How does a small protein hold on to a surface where oily side chains lie among charged ones? Covering the oily groups frees them from water, but burying a charge is costly unless it finds a partner. That is the problem posed by a mostly helical site on an HTH arsR-type domain-containing protein from Pseudomonadota.

The target sequence, possibly one domain of that protein: MVEYNMQQLDQVFHALADTTRRQLLQSIASGPCNVTQLAAPYSMSLNAISKHLKVLEQAGLILREKKGRTHYLTFNHQGVIEAVETLNQLKRHWEERLDSLEAYFKAEKRGD

The starting binder, a 64-residue minibinder: SNVASMSPRERLLFELATLVRGFKLVAEAVALMRSPRASRRAIRRQLRRQMRYRRRMERIFAAQ

Here is the predicted structure of the unmutated complex.
């Protein structure tokens, strides 16, 4: 049974809706980063960046690790794989719905 | 997008983002189908957007 539920999927959708969060995630995928490093390319406060990172963490896309006194954000390989696998399982239903829409329009007598 | 030059992590994120966008497009189409105000023209337009997006993604991944 897949433990990844629809609430976790909602968090992933929310996390990836924002361009800044997608950019932060790409940076973290390149290697572990602290908040100061991640914030450097942006003109927003460290607090604002931290809020974005919390959304990514809650979605299970990144992890927080402590090395000494420094906290690092790292790529959550297992969490991303689980999200990809779950969405791929649901993709067949997406394709079936699109096929049903195409069939519906093709079956209509012409008019509109 | 050059998927062949991506690291494994970058490729996973690209795949995840692609899947998420595809599902958002499906959700939009379903919402239009349930709306009493939606016209058939609006629904067909949304379906074409989804088919274009699917075909574009298939080309990008197949070219890799």
């Amino acid at each position: 049974m897949v433990e990844y539920n629809m609430q976790q999927l909602d968090q992933v959708f929310h996390a990836l809706a924002d361009t800044t969060r997608r950019q932060l995630l790409q940076s973290i995928a390149s290697g572990p980063c602290n908040v100061t490093q991640l914030a450097a390319p942006y003109s927003m406060s460290l607090n604002a960046i931290s809020k974005h990172l919390k959304v990514l963490e809650q979605a299970g896309l990144i992890l927080r690790e402590k090395k000494g006194r420094t906290h690092y954000l790292t790529f959550n390989h297992q969490g991303v794989i689980e999200a990809v696998e779950t969405l791929n399982q649901l993709k067949r239903h997406w394709e079936e719905r699109l096929d049903s829409l195409e069939a519906y329009f093709k079956a209509e007598k012409r008019g509109d | 997008s050059n998927v062949a030059s991506m690291s494994p992590r970058e490729r996973l994120l690209f795949e995840l983002a692609t899947l998420v966008r595809g599902f958002k497009l499906v959700a939009e189409a379903v919402a239009l189908m349930r709306s009493p105000r939606a016209s058939r023209r609006a629904i067909r337009r949304q379906l074409r957007r989804q088919m274009r997006y699917r075909r574009r993604m298939e080309r990008i991944f197949a070219a890799q």

The binder's first helix runs past target Leu25, Phe13 and Leu87, and its second follows the target from Leu98 to Glu108. All structures and binding changes here are computed, not measured. Each candidate adds edits to the baseline, the best design so far.

Is the L12P/L13M/G22P candidate a better binder than the starting design? No, it is predicted to be far poorer. In the baseline, binder Leu12 rests on target Val80 and Ile81, and binder Leu13 lies among target Leu25, Gln26, Phe75 and Val80. The candidate cannot be placed reliably. Proline lacks the backbone NH that a helix uses for hydrogen bonding, so two prolines in the first helix are likelier culprits than the methionine.

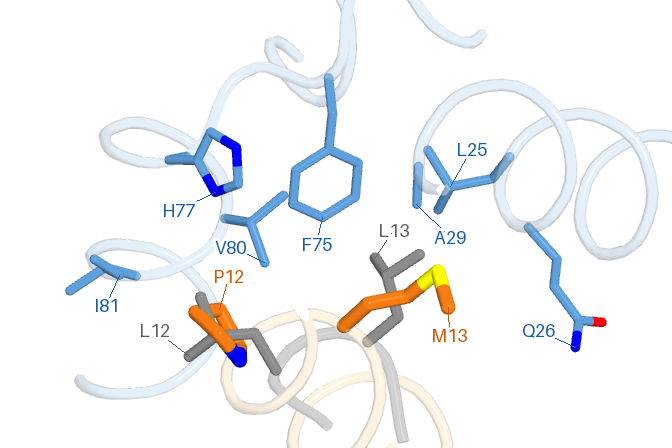
L13M and L12P near target Leu25, Phe75, Val80 and Ile81, with old side chains gray, new ones orange and target residues blue. Dashes in these pictures mark polar contacts in a single prediction; the discussion ignores those that don't recur across predictions.

Would R9L/K24W compromise the hold on the target? Yes, the modelled hold weakens sharply. Binder Arg9 lies against target Ala29 and Phe75, while binder Lys24 only grazes target Ala17. Both edits trade a flexible, charged side chain for an oily one, and with no dependable pose afterward, the blame cannot be divided.

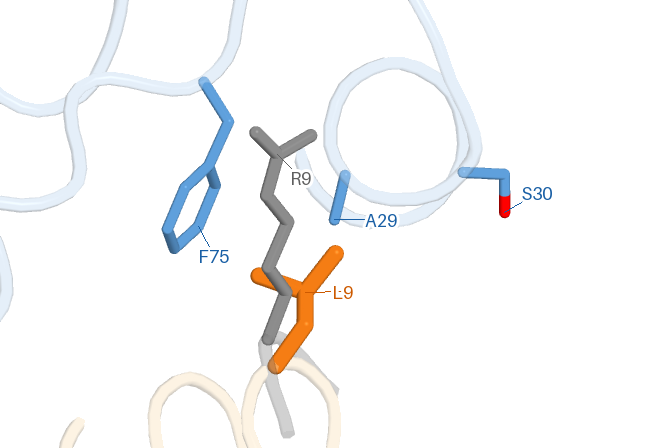
R9L, laid onto the earlier pose, beside target Ala29, Ser30 and Phe75.

What happens to binding with K24V/R40L? Predicted binding falls steeply, and the pose becomes uncertain. In the second helix, binder Arg40 hydrogen-bonds to target Tyr104 and forms a salt bridge with target Glu108, and a leucine side chain can do neither. Yet Lys24 is also replaced in the previous failure, so its loss may matter too.

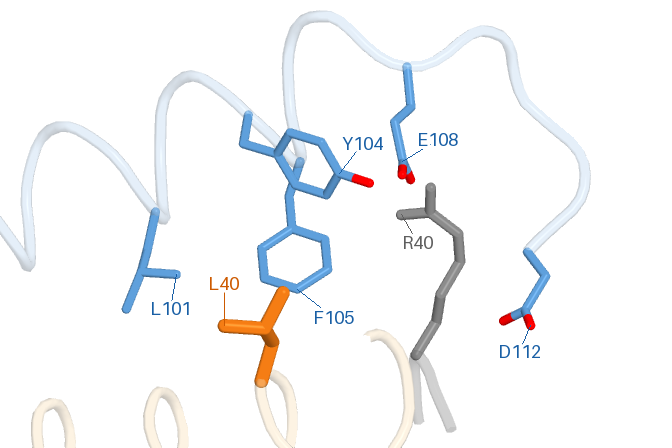
R40L, laid onto the earlier pose, near target Tyr104, Phe105 and Glu108.

Is binding impaired by E10D/E15D? Yes, severely, according to the prediction, which finds no trustworthy pose. Binder Glu10 has no regular partner, but binder Glu15 touches target Val84 and hydrogen-bonds to target Asn88. Aspartate keeps the charge, yet it is a carbon shorter and less comfortable in a helix, and either difference could hurt.

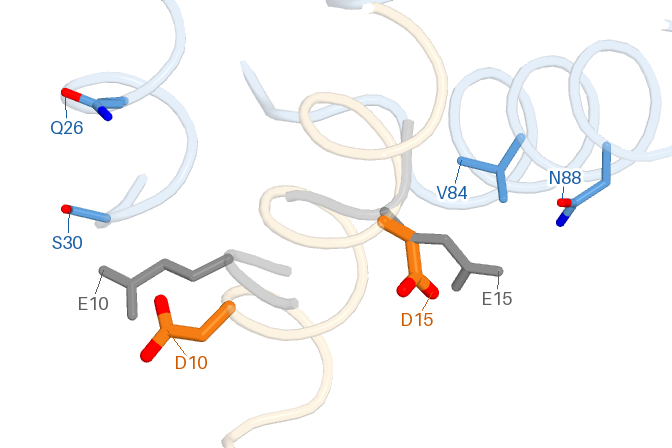
E15D and E10D with target Gln26, Ser30, Val84 and Asn88.

Does E15Q/R44K make a better binder than the baseline? No, the two are predicted to be on par, and the baseline stays. Binder Gln15 drops the hydrogen bond to target Asn88 and only skims Val84. Binder Lys44 still leans on target Phe105 but loses the arginine's salt bridge to Glu108, and binder Leu47 parts from target Leu101. None of these contacts appears essential.

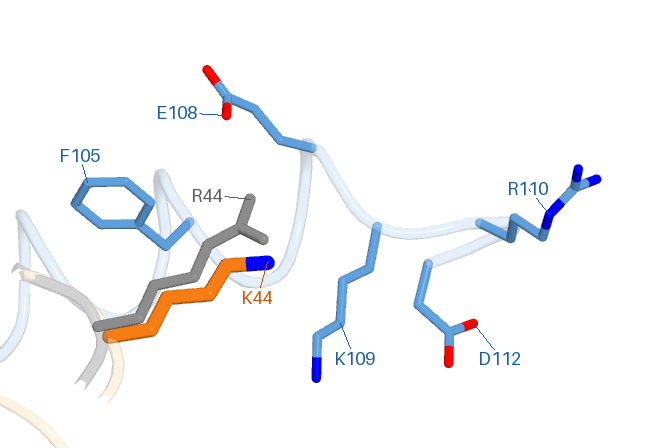
R44K near target Phe105, Glu108 and Lys109.

Would R34P/S39T loosen the binder's grip? Yes, a much weaker grip is expected, with no clear placement. Neither binder Arg34, late in the first helix, nor Ser39, in the following loop, keeps in touch with the target, so contacts do not explain the result. The proline may distort the turn that positions the second helix.

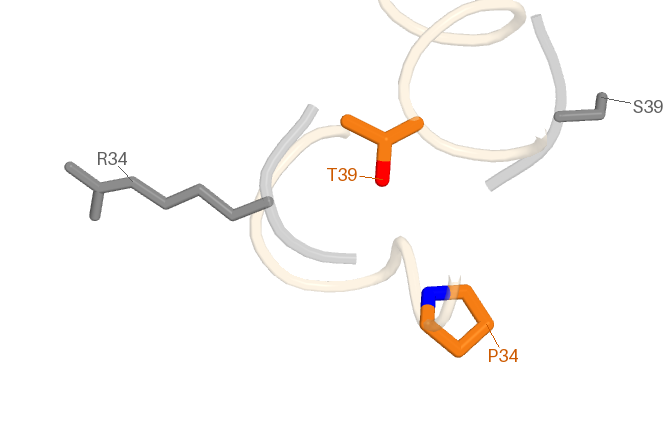
R34P and S39T, laid onto the earlier pose, with no target residue close enough to draw.

How does binding respond to V20P/A29V? It drops heavily in the prediction, and the pose is left in doubt. Binder Val20 sits against target Phe13 and Leu16, and binder Ala29 brushes target Leu101. A proline could kink the first helix in the middle of the interface, though the bulkier valine at position 29 may share the blame.

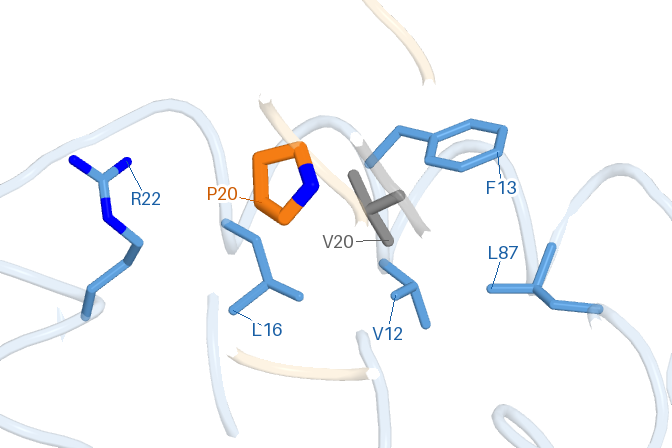
V20P, laid onto the earlier pose, near target Val12, Phe13, Leu16 and Leu87.

Does V20S/R54Y impair binding? Yes, predicted binding is weaker, although less drastically, and the placement is again unreliable. Serine offers a small polar group where binder Val20 covers the oily target Phe13 and Leu16. Tyrosine puts a rigid ring where the flexible binder Arg54 rests on target Leu98. Either could be a poor fit.

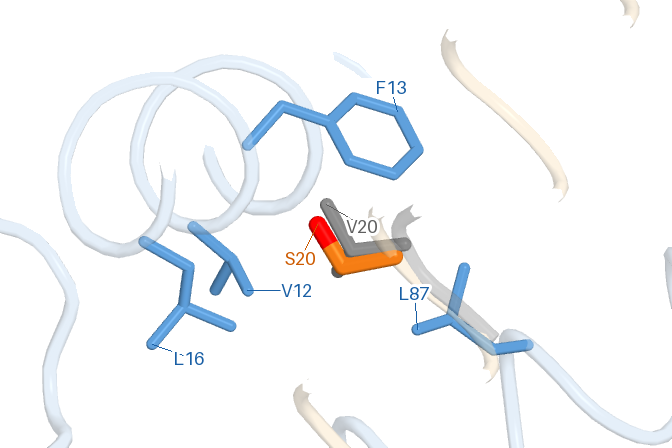
V20S facing target Val12, Phe13, Leu16 and Leu87.

Is the L16V/R44Y candidate an improvement? No, it is computed to be a much poorer binder, without a credible pose. Binder Leu16 reaches target Leu16, Ala83 and Val84, and valine, being shorter and less suited to a helix, may leave a gap there. Tyr44 cannot form a salt bridge with target Glu108, but the Lys44 candidate manages without one, which points toward ring bulk or the valine.

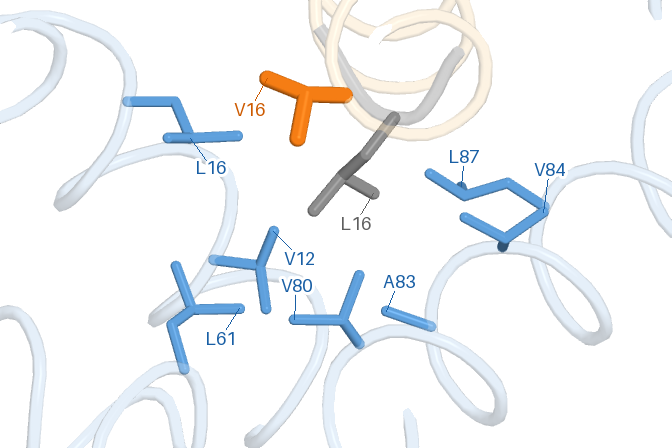
L16V, laid onto the earlier pose, among target Leu16, Val80, Ala83 and Val84.

Would L13K/L47E/M51E compromise the hold? Yes, the prediction shows a large loss and no settled pose. Binder Leu13 covers target Leu25 and Phe75, binder Leu47 covers target Leu101, Glu102 and Phe105, and binder Met51 also meets Glu102. The edits probably bury charges on oily surfaces, and both new glutamates could be repelled by Glu102.

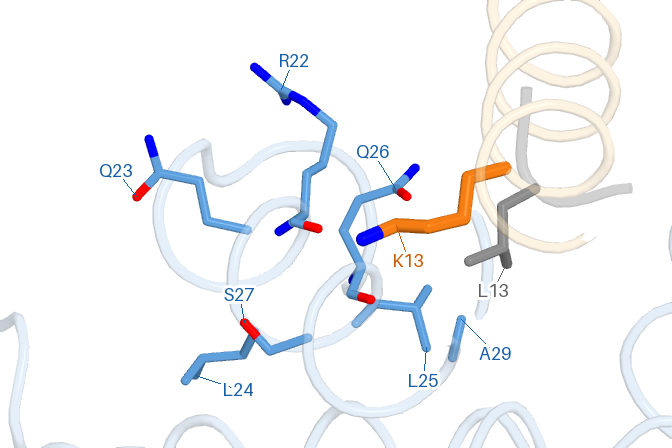
L13K, laid onto the earlier pose, near target Arg22, Leu25, Gln26 and Ala29.

What does E15D/M51L do to binding? Predicted binding decreases greatly, and the binder again lacks a convincing position. Swapping binder Met51 for leucine beside target Glu102 looks mild. Asp15, however, now appears in two heavy losses. Since the Gln15 candidate tolerates losing the bond to target Asn88, aspartate's shortness or poor helix preference is the more plausible problem.

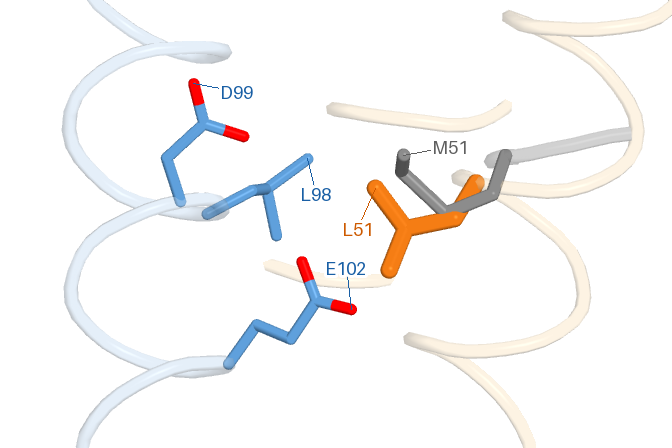
M51L beside target Leu98, Asp99 and Glu102.

Is binding impaired by L12S/L13F? Not at all: it is predicted to be enhanced, and this candidate becomes the baseline. Binder Ser12 gives up the leucine's firm contact with target Val80 and Ile81. Binder Phe13 keeps target Leu25, Gln26 and Phe75, exchanging Val80 for Arg22. Nearby, binder Arg9 shifts from target Ala29 to His77, and binder Glu10 meets Ala29 and hydrogen-bonds to Ser30. A small residue beside a large one may let this end of the helix settle better.

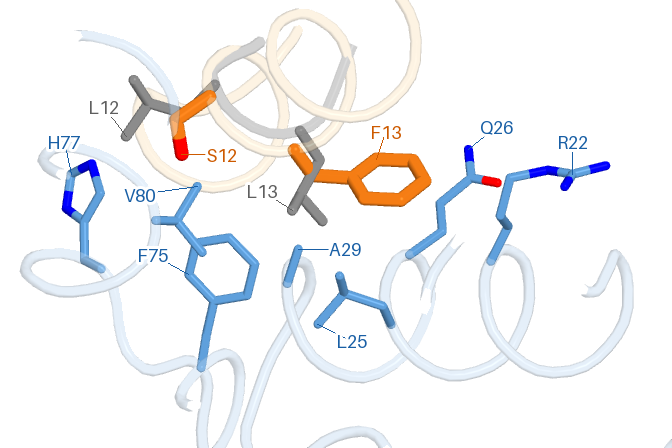
L13F and L12S with target Arg22, Leu25, Gln26, Phe75, His77 and Val80.

Does T18S/G22W give a better binder than this new baseline? Yes, the prediction favors it, and both edits are carried forward. Binder position 18 stays clear of the target before and after. Binder Gly22 has no side chain to offer, whereas Trp22 spreads across target Lys91, Trp94, Glu95 and Leu98, and binder Arg54 gains a salt bridge to Glu95. Filling that space with a broad ring is the likely benefit, though it is not tested alone.

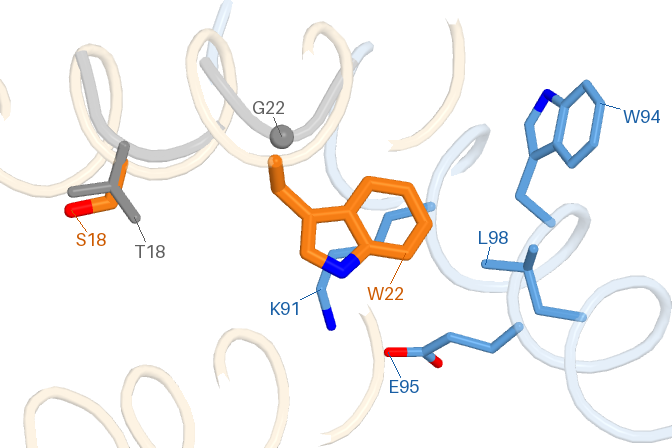
G22W and T18S with target Lys91, Trp94, Glu95 and Leu98.

Would R9M/F23L weaken the hold? Yes, the modelled hold is weaker. Binder Met9 keeps the arginine's contacts with target Phe75 and His77, though not its charge. Binder Leu23 still meets target Phe13, Leu87 and Leu90, but falls short of Lys91 and Trp94, which the phenylalanine reaches. The bridge from binder Arg54 to target Glu95 also goes. The smaller side chain at position 23 seems to underfill its pocket.

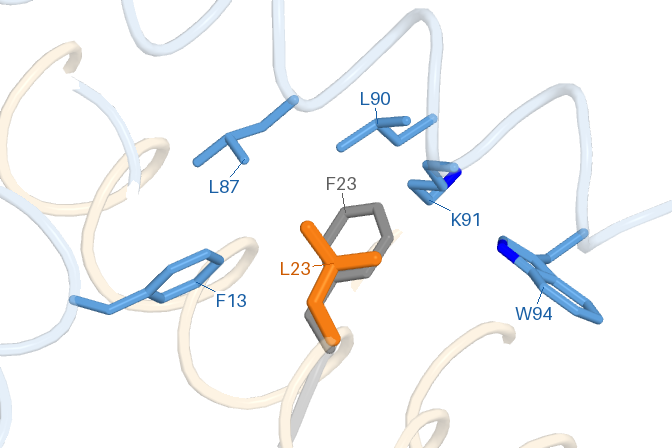
F23L among target Phe13, Leu87, Leu90, Lys91 and Trp94.

What happens to binding with L19F/V20T? Its predicted strength drops sharply. Binder Phe19 adds target Lys91 to the leucine's partners Val84, Leu87 and Asn88, while the more polar Thr20 keeps target Leu16 but loses Phe13. Contacts shift along the helix: binder Leu16 leaves target Val12 and Ala83 for Leu61, and binder Met33 leaves target Leu101 for Trp94. The helix appears to be reseated less favorably.

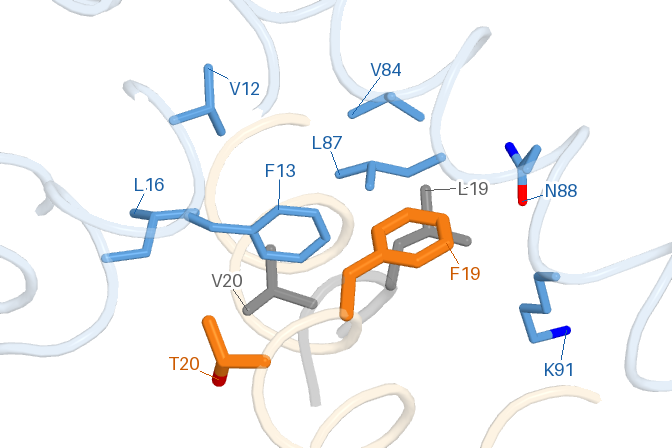
L19F and V20T near target Phe13, Leu16, Val84, Leu87, Asn88 and Lys91.

Does binding suffer with F13L/A17L? No, it is expected to improve, making this the baseline. Back as leucine, binder position 13 keeps target Leu25, Gln26 and Phe75 but releases Arg22. Binder Leu17, one turn along, reaches target Leu16 and Arg22, which the alanine does not. That added coverage may outweigh both the missing ring and a lost contact between binder Glu10 and target Ser30.

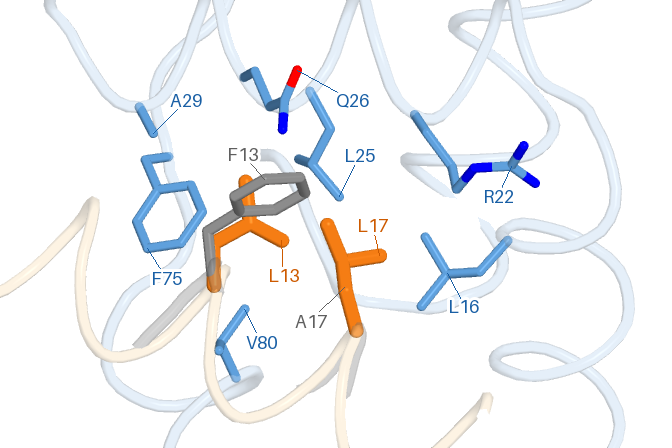
F13L and A17L with target Leu16, Arg22, Leu25, Gln26 and Phe75.

Is the P8L/M57I candidate the better binder? No, it is predicted to be poorer. Binder Leu8 presses on target His77, which the proline only brushes, and position 57 stays off the target either way. The contacts do not account for the loss. Proline often suits the start of a helix, so removing this one may cost the binder some structure.

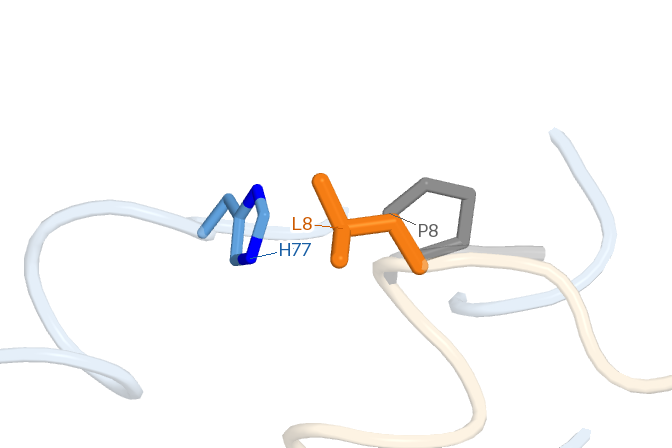
P8L beside target His77.

Would E15F/V20I compromise the hold? Yes, it is computed to loosen. Binder Phe15 still touches target Val84 but cannot hydrogen-bond to Asn88, while binder Ile20 adds target Leu16 to its contact with Phe13. Far away, binder Arg40 lies less closely against target Glu108. Because the Gln15 candidate loses the same hydrogen bond without a predicted penalty, extra bulk at either position is a likelier cause.

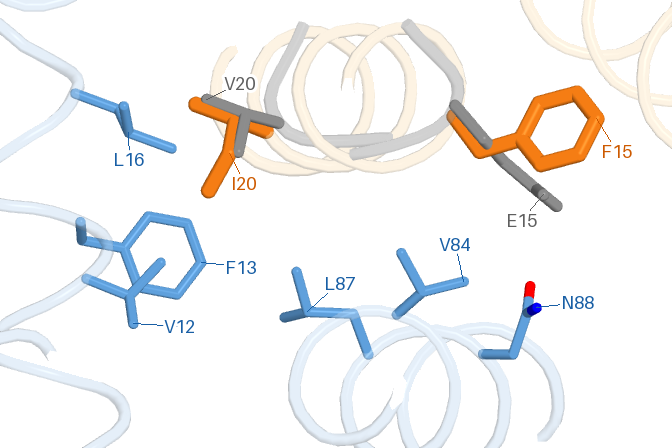
V20I and E15F near target Phe13, Leu16, Val84 and Asn88.

What becomes of binding with V3I/L13Y/R37E? Predicted binding increases, and the edits are kept. Binder positions 3 and 37 lie in loops, with no lasting target contact. Binder Tyr13 retains target Leu25, Gln26 and Phe75 and adds a hydrogen bond to the backbone of Arg22. Elsewhere, binder Met33, Arg44 and Arg54 pick up target Phe105, Lys106 and Lys91 respectively, while binder Trp22 leaves target Glu95. A ring with a polar tip plausibly suits this partly oily pocket, although the loop edits may contribute.

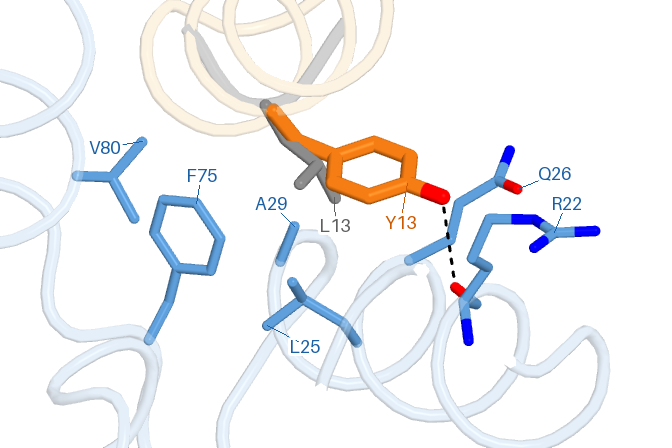
L13Y with target Arg22, Leu25, Gln26 and Phe75.

This candidate is the best overall. It differs from the start by V3I/L12S/L13Y/A17L/T18S/G22W/R37E and is predicted to bind far better, with a confidently modelled interface.

Its sequence: SNIASMSPRERSYFELLSLVRWFKLVAEAVALMRSPEASRRAIRRQLRRQMRYRRRMERIFAAQ

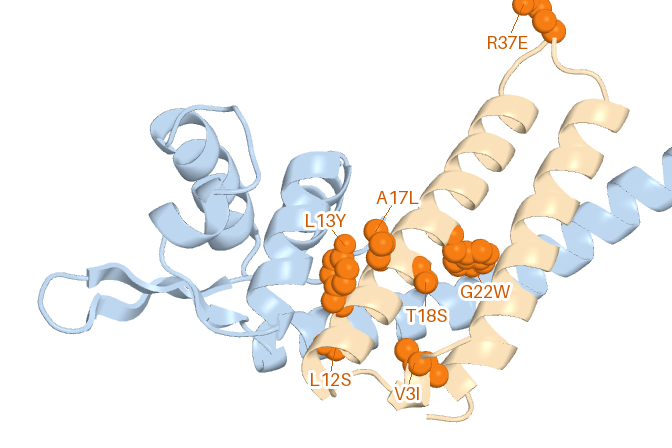
The final complex, with the target pale blue, the binder pale orange and side chains that differ from the start as orange spheres.

So what does this target want? With the caution that every edit is tested in company, the predictions favor an unbroken first helix with a well-fitted, mostly oily face. Binder position 13 takes a large uncharged side chain against target Leu25 and Phe75, with tyrosine also bonding to the Arg22 backbone, while position 12 can be small. Leucine at 17 covers target Arg22, and tryptophan at 22 covers target Lys91 and Leu98. Binder Leu16, Leu19, Val20 and Phe23 carry the middle of the interface, around target Phe13, Val84 and Leu87, and no candidate that changes them improves.

On the second helix, the favored designs keep binder Leu47 on target Leu101 and Phe105, Arg40 paired with target Glu108, and Arg54 near target Glu95 and Asp99. The predictions argue against prolines within the first helix, aspartate at 15, charges on the oily patches and acids facing target Glu102. They also suggest leaving binder Pro8, Arg9 and Lys24 alone, although contacts do little to explain why.